The target is a DUF4087 domain-containing protein from unclassified Cyanobacteriota.

Target sequence: MNQKLIKTLGLWVGLMIFSGSPAYAVEKRCGWIDNPTPANWFLTDRNNTWTISAQGGYQAKGMDKIPDVTTGQFIKTNGNYGYACGCMNVTTDKRKKRIIQIQSFTQLKLNQCRTDRSLPPR

Starting nanobody, numbered sequentially along the chain: QVQLVESGGGLVQPGGSLRLSCAASGSISSFDNVGWYRQAPGEQRESVASMSSLGITYYADSVKGRFTISRDNAKNTVALQMNSLKPEDTAVYYCHAFIVSERYINNYWGQGTQVTVSS

Computed backbone of the complex, before any changes:
């Protein structure tokens, strides 16, 4: 009598796990903001030098979040190019050491990076 | 320490040509960027031309169509071919490179070579 076996089929409501690409976590990263030459931008924080953009190749999303950093708290090393101090809320590609997305940018006083012992000297 | 040495500067008449060369002590294939910059008296240093590690070039608007940057991995040199020279091209020309390391953007500059365009 096979009808008893049908009655024992429980309702299994399994958790649906969607297989998708993992979302990148937003991270606050602070340090030296280097723009040594046109179209080349980097962040050097306590962990790494991260590529924000490289001439003719990679460019992070949200570059428009970086203001004109050259007013005041900026060191010119090459005409209008040089470095500043800043914090960014970003997503990263840790394997390639790249900034994927810039969510926000805050320029800091140069002295904040100069006195931060976790950063290389400038 | 990487060293960069420029050569090929000199005096040339308007409309003439010069070829600048930059010899590097390290392999130029290791540079993330190489380029040429110039500074006239009383002016800030300005970008002339540069090339990424992928061979993608950039030119200042004032030199587009007249100047060509190239590199020769076998000779370990970077060159700037300058054609149709104008008096406003008169400057000291510097070779530049940078290397991205884990902790630093390492910039290297040559000593410069004078280019004078005058009749």

All structures and binding outcomes here come from predicted complexes, not from measurements.

Round 1 is R103T in the binder's CDR3, where the arginine hydrogen-bonds to the backbone of target D45, R46 and S118. With R103T, predicted affinity falls sharply. No reliable complex emerges, perhaps because threonine is too short to reach those loops.

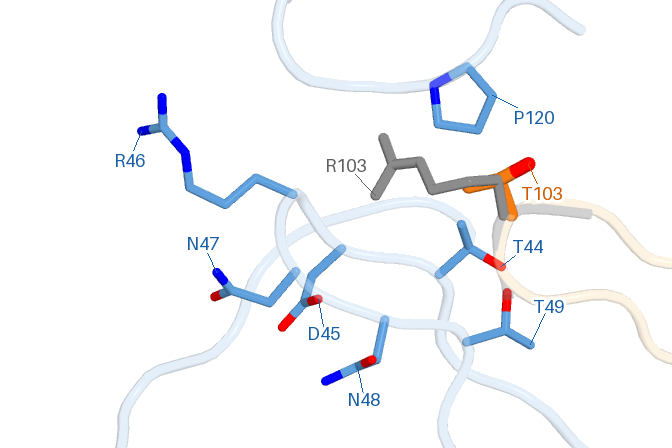
R103T beside target D45, R46 and N47, with the old side chain gray, the new one orange and the target blue. In every panel, a dashed line is a polar contact in that particular model; a bond that most other predictions lack is treated as absent in the text.

Round 2 is I56N+N107E. In CDR2, I56 rests on target G56 and makes a backbone hydrogen bond to Q55, while N107 in CDR3 grazes target P36. The pair probably makes a better binder and becomes the running best. N56 keeps the same contacts, and E107 also brushes target T77. Polar side chains may suit these spots, but the credit can't be divided.

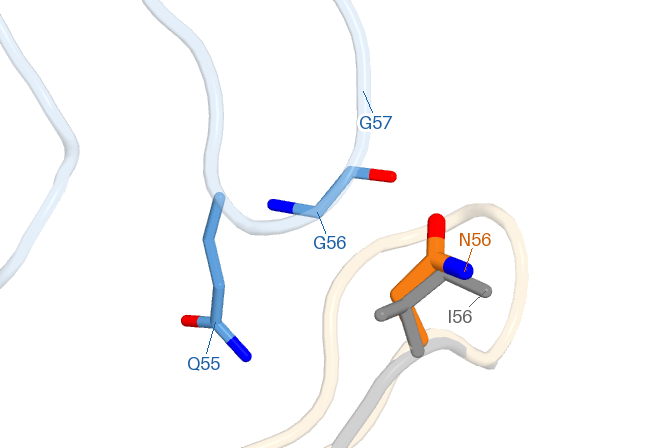
I56N beside target Q55, G56 and G57.

Round 3 tries V100I, at a CDR3 valine lying against target F42 and T49. Modelled binding worsens. Isoleucine touches the same residues, so its extra carbon may simply crowd a snug site.

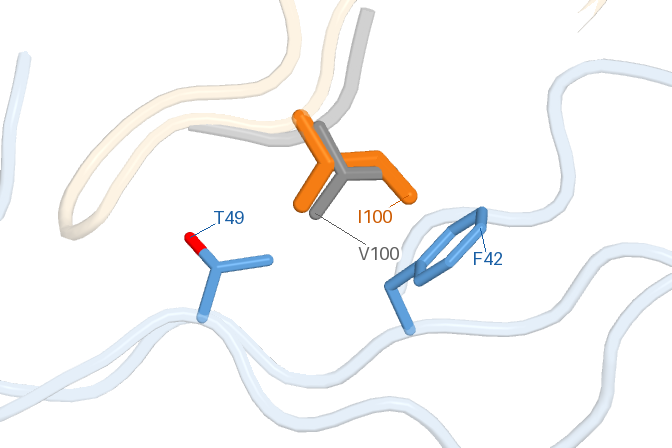
V100I beside target F42 and T49.

Round 4 is S50R+F98L. S50 in CDR2 hydrogen-bonds to target Q55 through backbone and side chain, and F98 in CDR3 covers target P36, T37, N40 and F42. In this variant, predicted recognition of the target is much poorer. It finds no convincing placement, which could reflect arginine's bulk, the lost aromatic ring, or both.

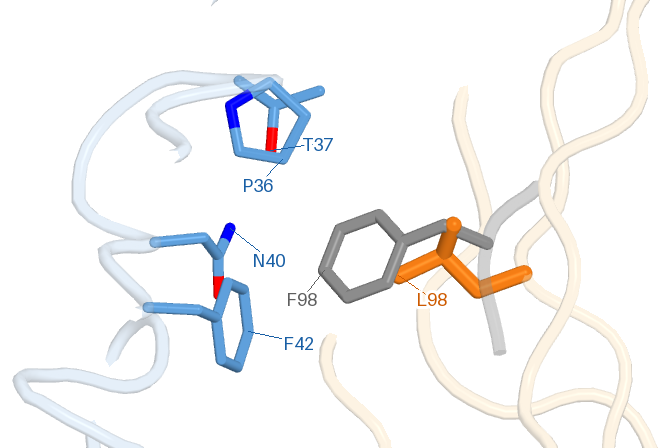
F98L overlaid on the earlier pose, with target P36, T37, N40 and F42.

Round 5, S50N+F98N, changes the same Q55-bonding serine and broadly packed phenylalanine. Against the running best, the computed advantage goes heavily to the running best. The binding mode is again unresolved. A small amide is probably a poor cover for target proline and phenylalanine, though S50N may contribute.

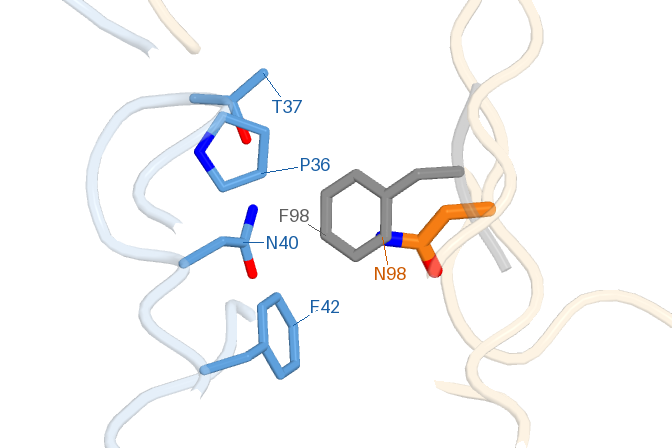
F98N beside target P36, T37, N40 and F42.

Round 6 is E102N, at a CDR3 residue whose backbone hydrogen-bonds to the target strand at T49. The variant is predicted to bind about equally well and is not adopted. N102 retains those bonds and adds one to target K97. The tie makes sense if this position works mainly through its backbone.

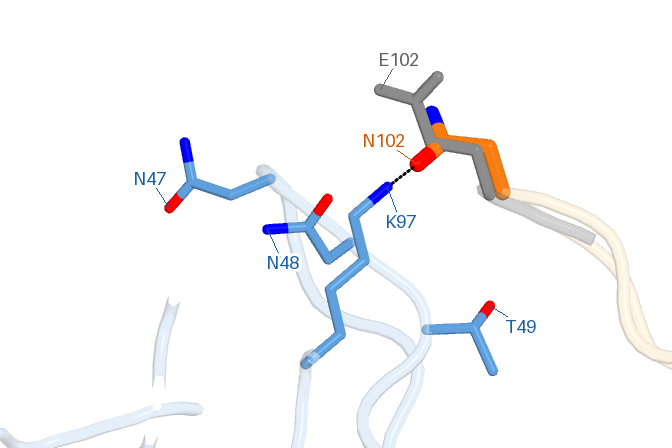
E102N beside target T49 and K97.

Round 7 is S50A+E107A, replacing the serine bonded to target Q55 and the glutamate skimming target P36 and T77. Expected affinity falls. A50 merely touches Q55, A107 has no lasting contact, and binder N56 loses its backbone bond to Q55. A new bond from framework Q44 to target N80 apparently can't compensate, though either replacement could be responsible.

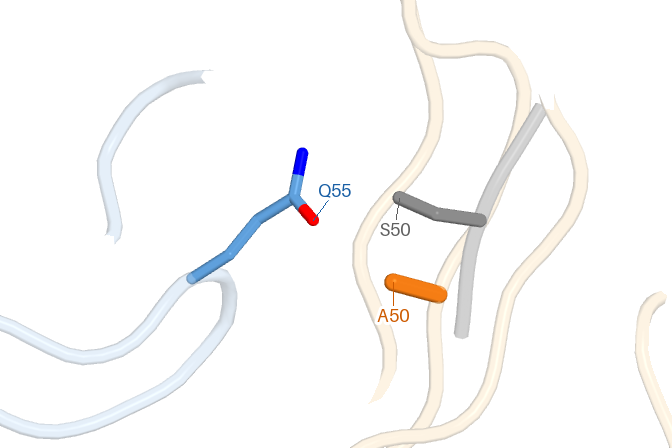
S50A beside target Q55.

Round 8 is F98L+R103F, changing the ring over the target's P36 patch and the arginine bonded to its loop backbones. This is probably a neutral change, and the running best stays. L98 keeps target P36, N40 and F42 but loses T37, while binder I105 picks up P36. F103 gives up the hydrogen bonds and leans on target N47, so a large ring may be a workable alternative there. Leucine's tolerance here also points toward S50R as the trouble in round 4.

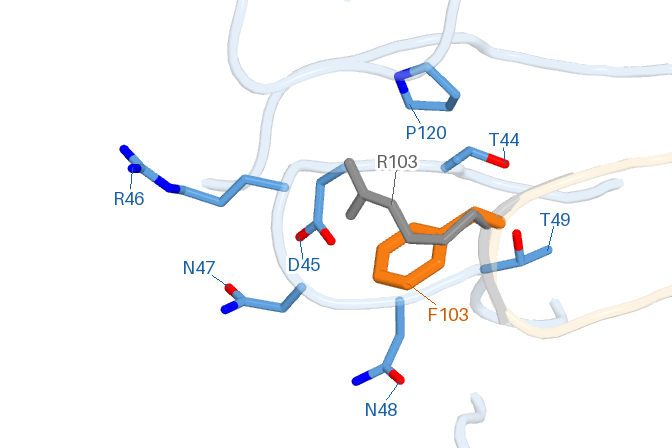
R103F beside target D45, R46 and N47.

Round 9 is S53N+Y104R. S53 in CDR2 makes no persistent contact, and Y104 in CDR3 sits against target P120. Predicted binding improves, and both replacements carry forward. N53 stays clear of the target, while R104 trades the proline contact for a backbone hydrogen bond to target T49. Firmer attachment along that strand is a plausible cause, but neither replacement is tested alone.

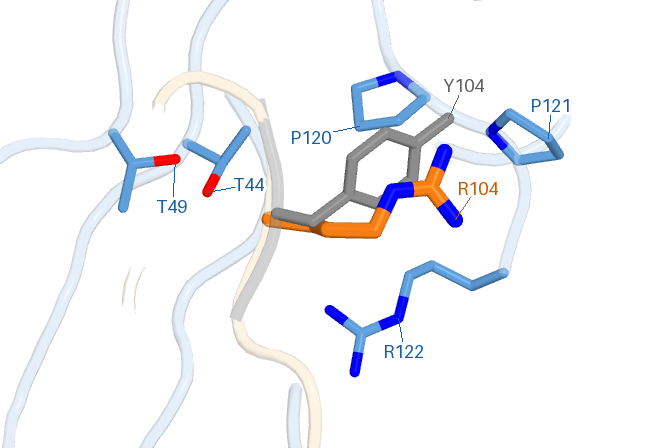
Y104R beside target T49, P120 and R122.

Round 10 is H96L+R103E, both in CDR3. H96 only grazes target T37, and R103 bonds to the target backbone at D45, R46 and S118. Modelled recognition is far poorer, with no dependable complex. Glutamate can't donate hydrogen bonds to backbone carbonyls and may be repelled by D45, although H96L could also matter.

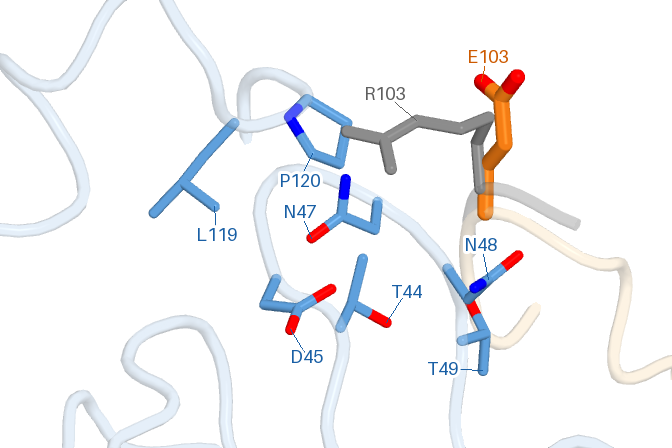
R103E overlaid on the earlier pose, with target D45, N47 and P120.

Round 11 tries E107Q. By now the glutamate rests on target P36 and hydrogen-bonds to T77. The prediction favors the running best. Q107 keeps P36 but loses the T77 bond, possibly because an amide is a weaker acceptor than a carboxylate. Elsewhere, binder Y58 gains contact with target Q55, while binder S50 and N56 lose their backbone bonds to it.

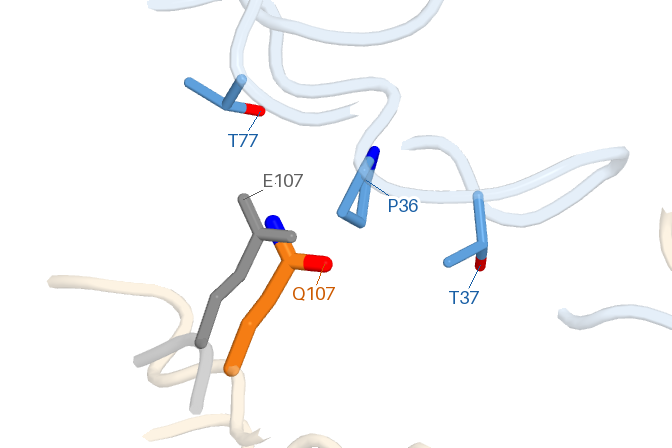
E107Q beside target P36, T37 and T77.

Round 12 is N33D+S50Y, replacing CDR1 and CDR2 residues that both hydrogen-bond to target Q55. The variant is expected to be a much weaker binder. It has no trustworthy placement. Aspartate removes a hydrogen-bond donor and tyrosine adds considerable bulk, so either could disrupt the fit around Q55.

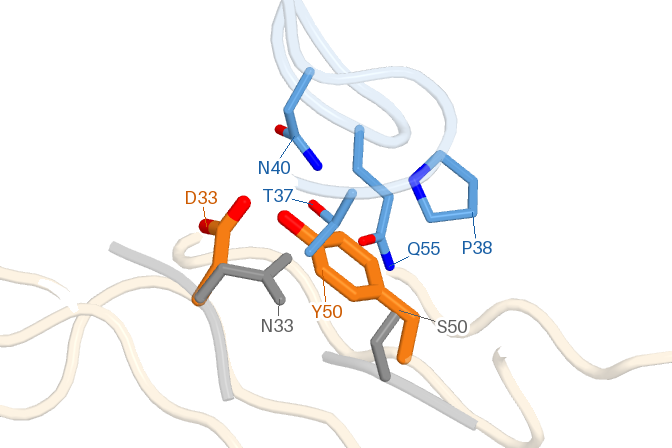
N33D+S50Y overlaid on the earlier pose, with target T37, P38, N40 and Q55.

Round 13 revisits V100I on the current running best, where the valine's contact is with target F42. Predicted affinity falls. Isoleucine also touches F42, so the contacts don't explain the drop, but a second loss supports a preference for the smaller residue.

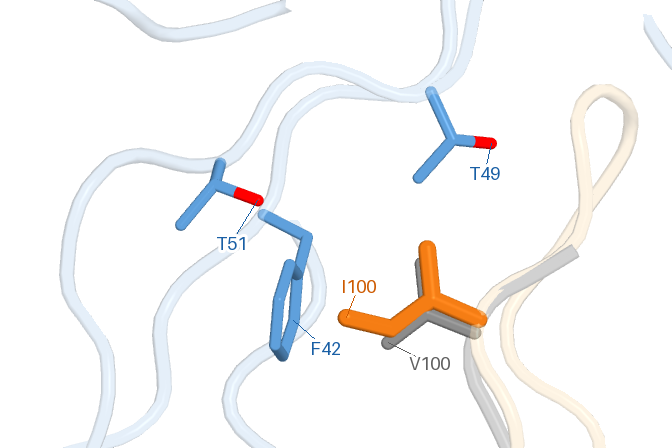
V100I beside target F42, T49 and T51.

Round 14 is S52K+Y58H in CDR2. S52 brushes target Q55, and Y58 lies against target P38. The result is probably a far worse binder. K52 skims target Q55 and G57, H58 contacts Q55 instead of P38, and binder S50 and N56 lose their backbone bonds to Q55. That disturbed network is the likely cost, whichever replacement causes it.

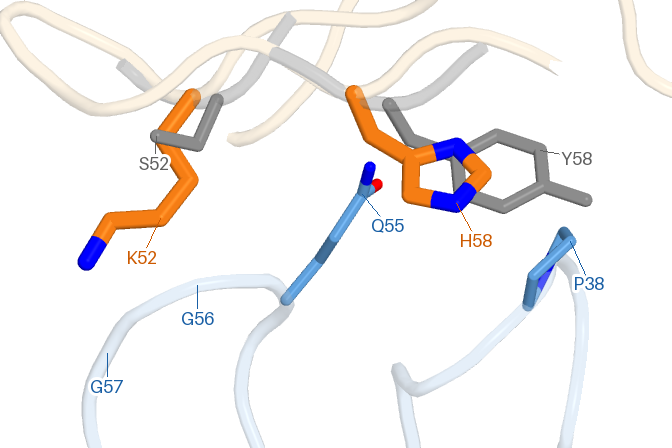
S52K+Y58H beside target P38, Q55 and G57.

Round 15 is S101I+R103P in CDR3. S101 makes a backbone bond to target T49, and R103 reaches the target loops at D45 and S118. Computed binding worsens drastically, leaving no credible complex. Proline has little reach and constrains the backbone, and the bulkier isoleucine could also distort this stretch.

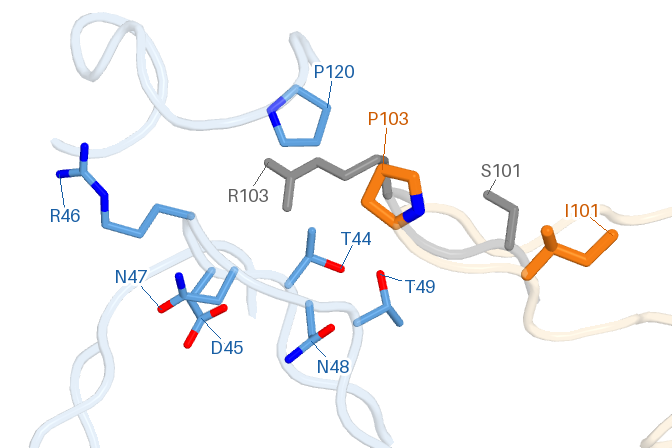
S101I+R103P beside target D45, R46 and T49.

Round 16 tries Y58L, at the tyrosine resting on target P38. Predicted recognition is better, and this becomes the running best. L58 lies against target Q55. Binder N56 gains packing and another hydrogen bond with Q55 while losing one to the target's G56 backbone, and binder R103 adds a bond to the target's N47 backbone. Histidine also touched Q55, so the benefit probably comes from leucine fitting there with the surrounding bonds intact.

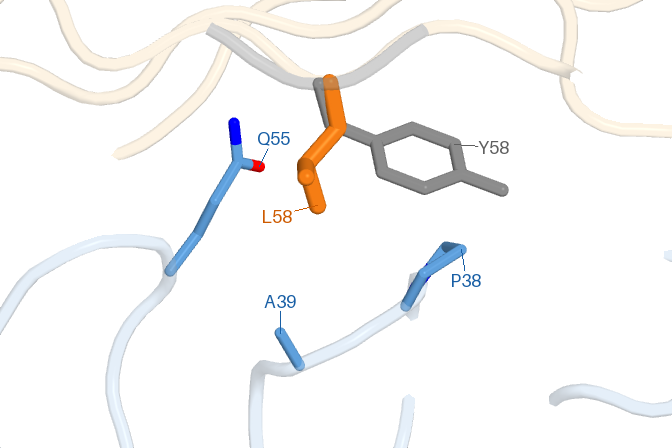
Y58L beside target P38, A39 and Q55.

Round 17 is N33V+E102D. N33 hydrogen-bonds to target Q55, and E102 pairs through its backbone with target T49. The modelled advantage goes to the running best. D102 keeps that pairing and adds a salt bridge to target K97, and binder E107 bonds to target T77. However, V33 only touches Q55, and binder S50 and N56 each lose a bond to it, which may outweigh the gains.

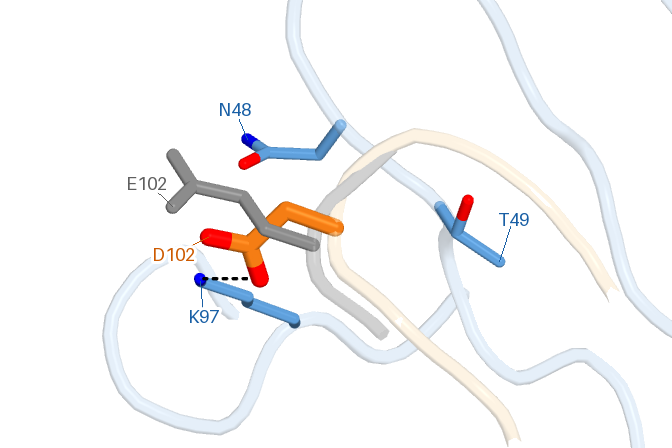
E102D beside target N48, T49 and K97.

Round 18 takes N33V alone, again replacing the asparagine bonded to target Q55. It is predicted to be a weaker binder. The same S50 and N56 bonds disappear, as does the contact between framework Y37 and target T37, despite some new packing elsewhere. Valine alone is therefore enough to cause a loss, probably because N33's amide helps hold Q55 in place for its other partners.

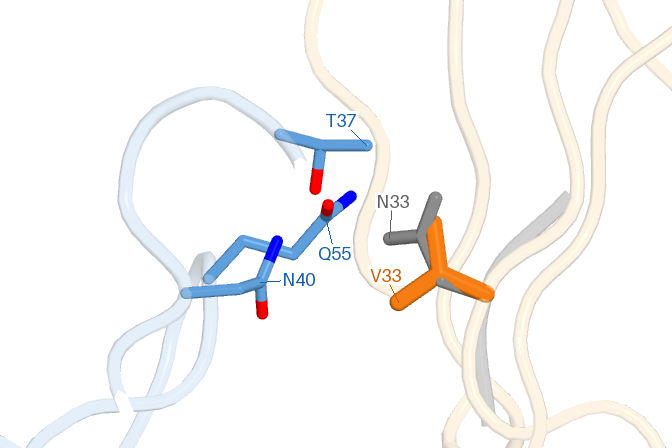
N33V beside target T37, N40 and Q55.

The best design overall comes from round 16 and carries S53N+I56N+Y58L+Y104R+N107E. It is predicted to bind far better than the start, with a confidently modelled interface.

Final sequence: QVQLVESGGGLVQPGGSLRLSCAASGSISSFDNVGWYRQAPGEQRESVASMSNLGNTLYADSVKGRFTISRDNAKNTVALQMNSLKPEDTAVYYCHAFIVSERRINEYWGQGTQVTVSS

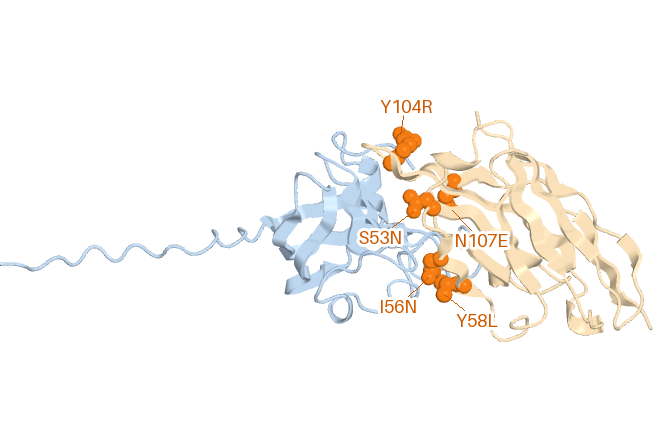
The final complex, with the target pale blue, the binder pale orange and the changed side chains as orange spheres.

The predictions favor a binder that surrounds target Q55 with compact polar side chains, namely N33, S50 and N56, with leucine alongside at 58. They also favor CDR3 backbone bonds from positions 101, 102 and 104 to target T49. The side chain at 102 seems to have some freedom, and reaching target K97 brings no demonstrated gain.

Over target P36 and F42, the preference is for a sizeable hydrophobe at binder position 98 and valine at 100. Binder I105 and framework Y37 and W109 supply further packing but go untested. Position 103 appears to need a large side chain, either arginine for the loop backbones or possibly phenylalanine against target N47. Glutamate is preferred to glutamine at 107.

The changes to avoid on this evidence are valine at 33, isoleucine at 100 and threonine at 103. Replacing S50, or putting glutamate or proline at 103, also looks risky, although those changes appear only in pairs.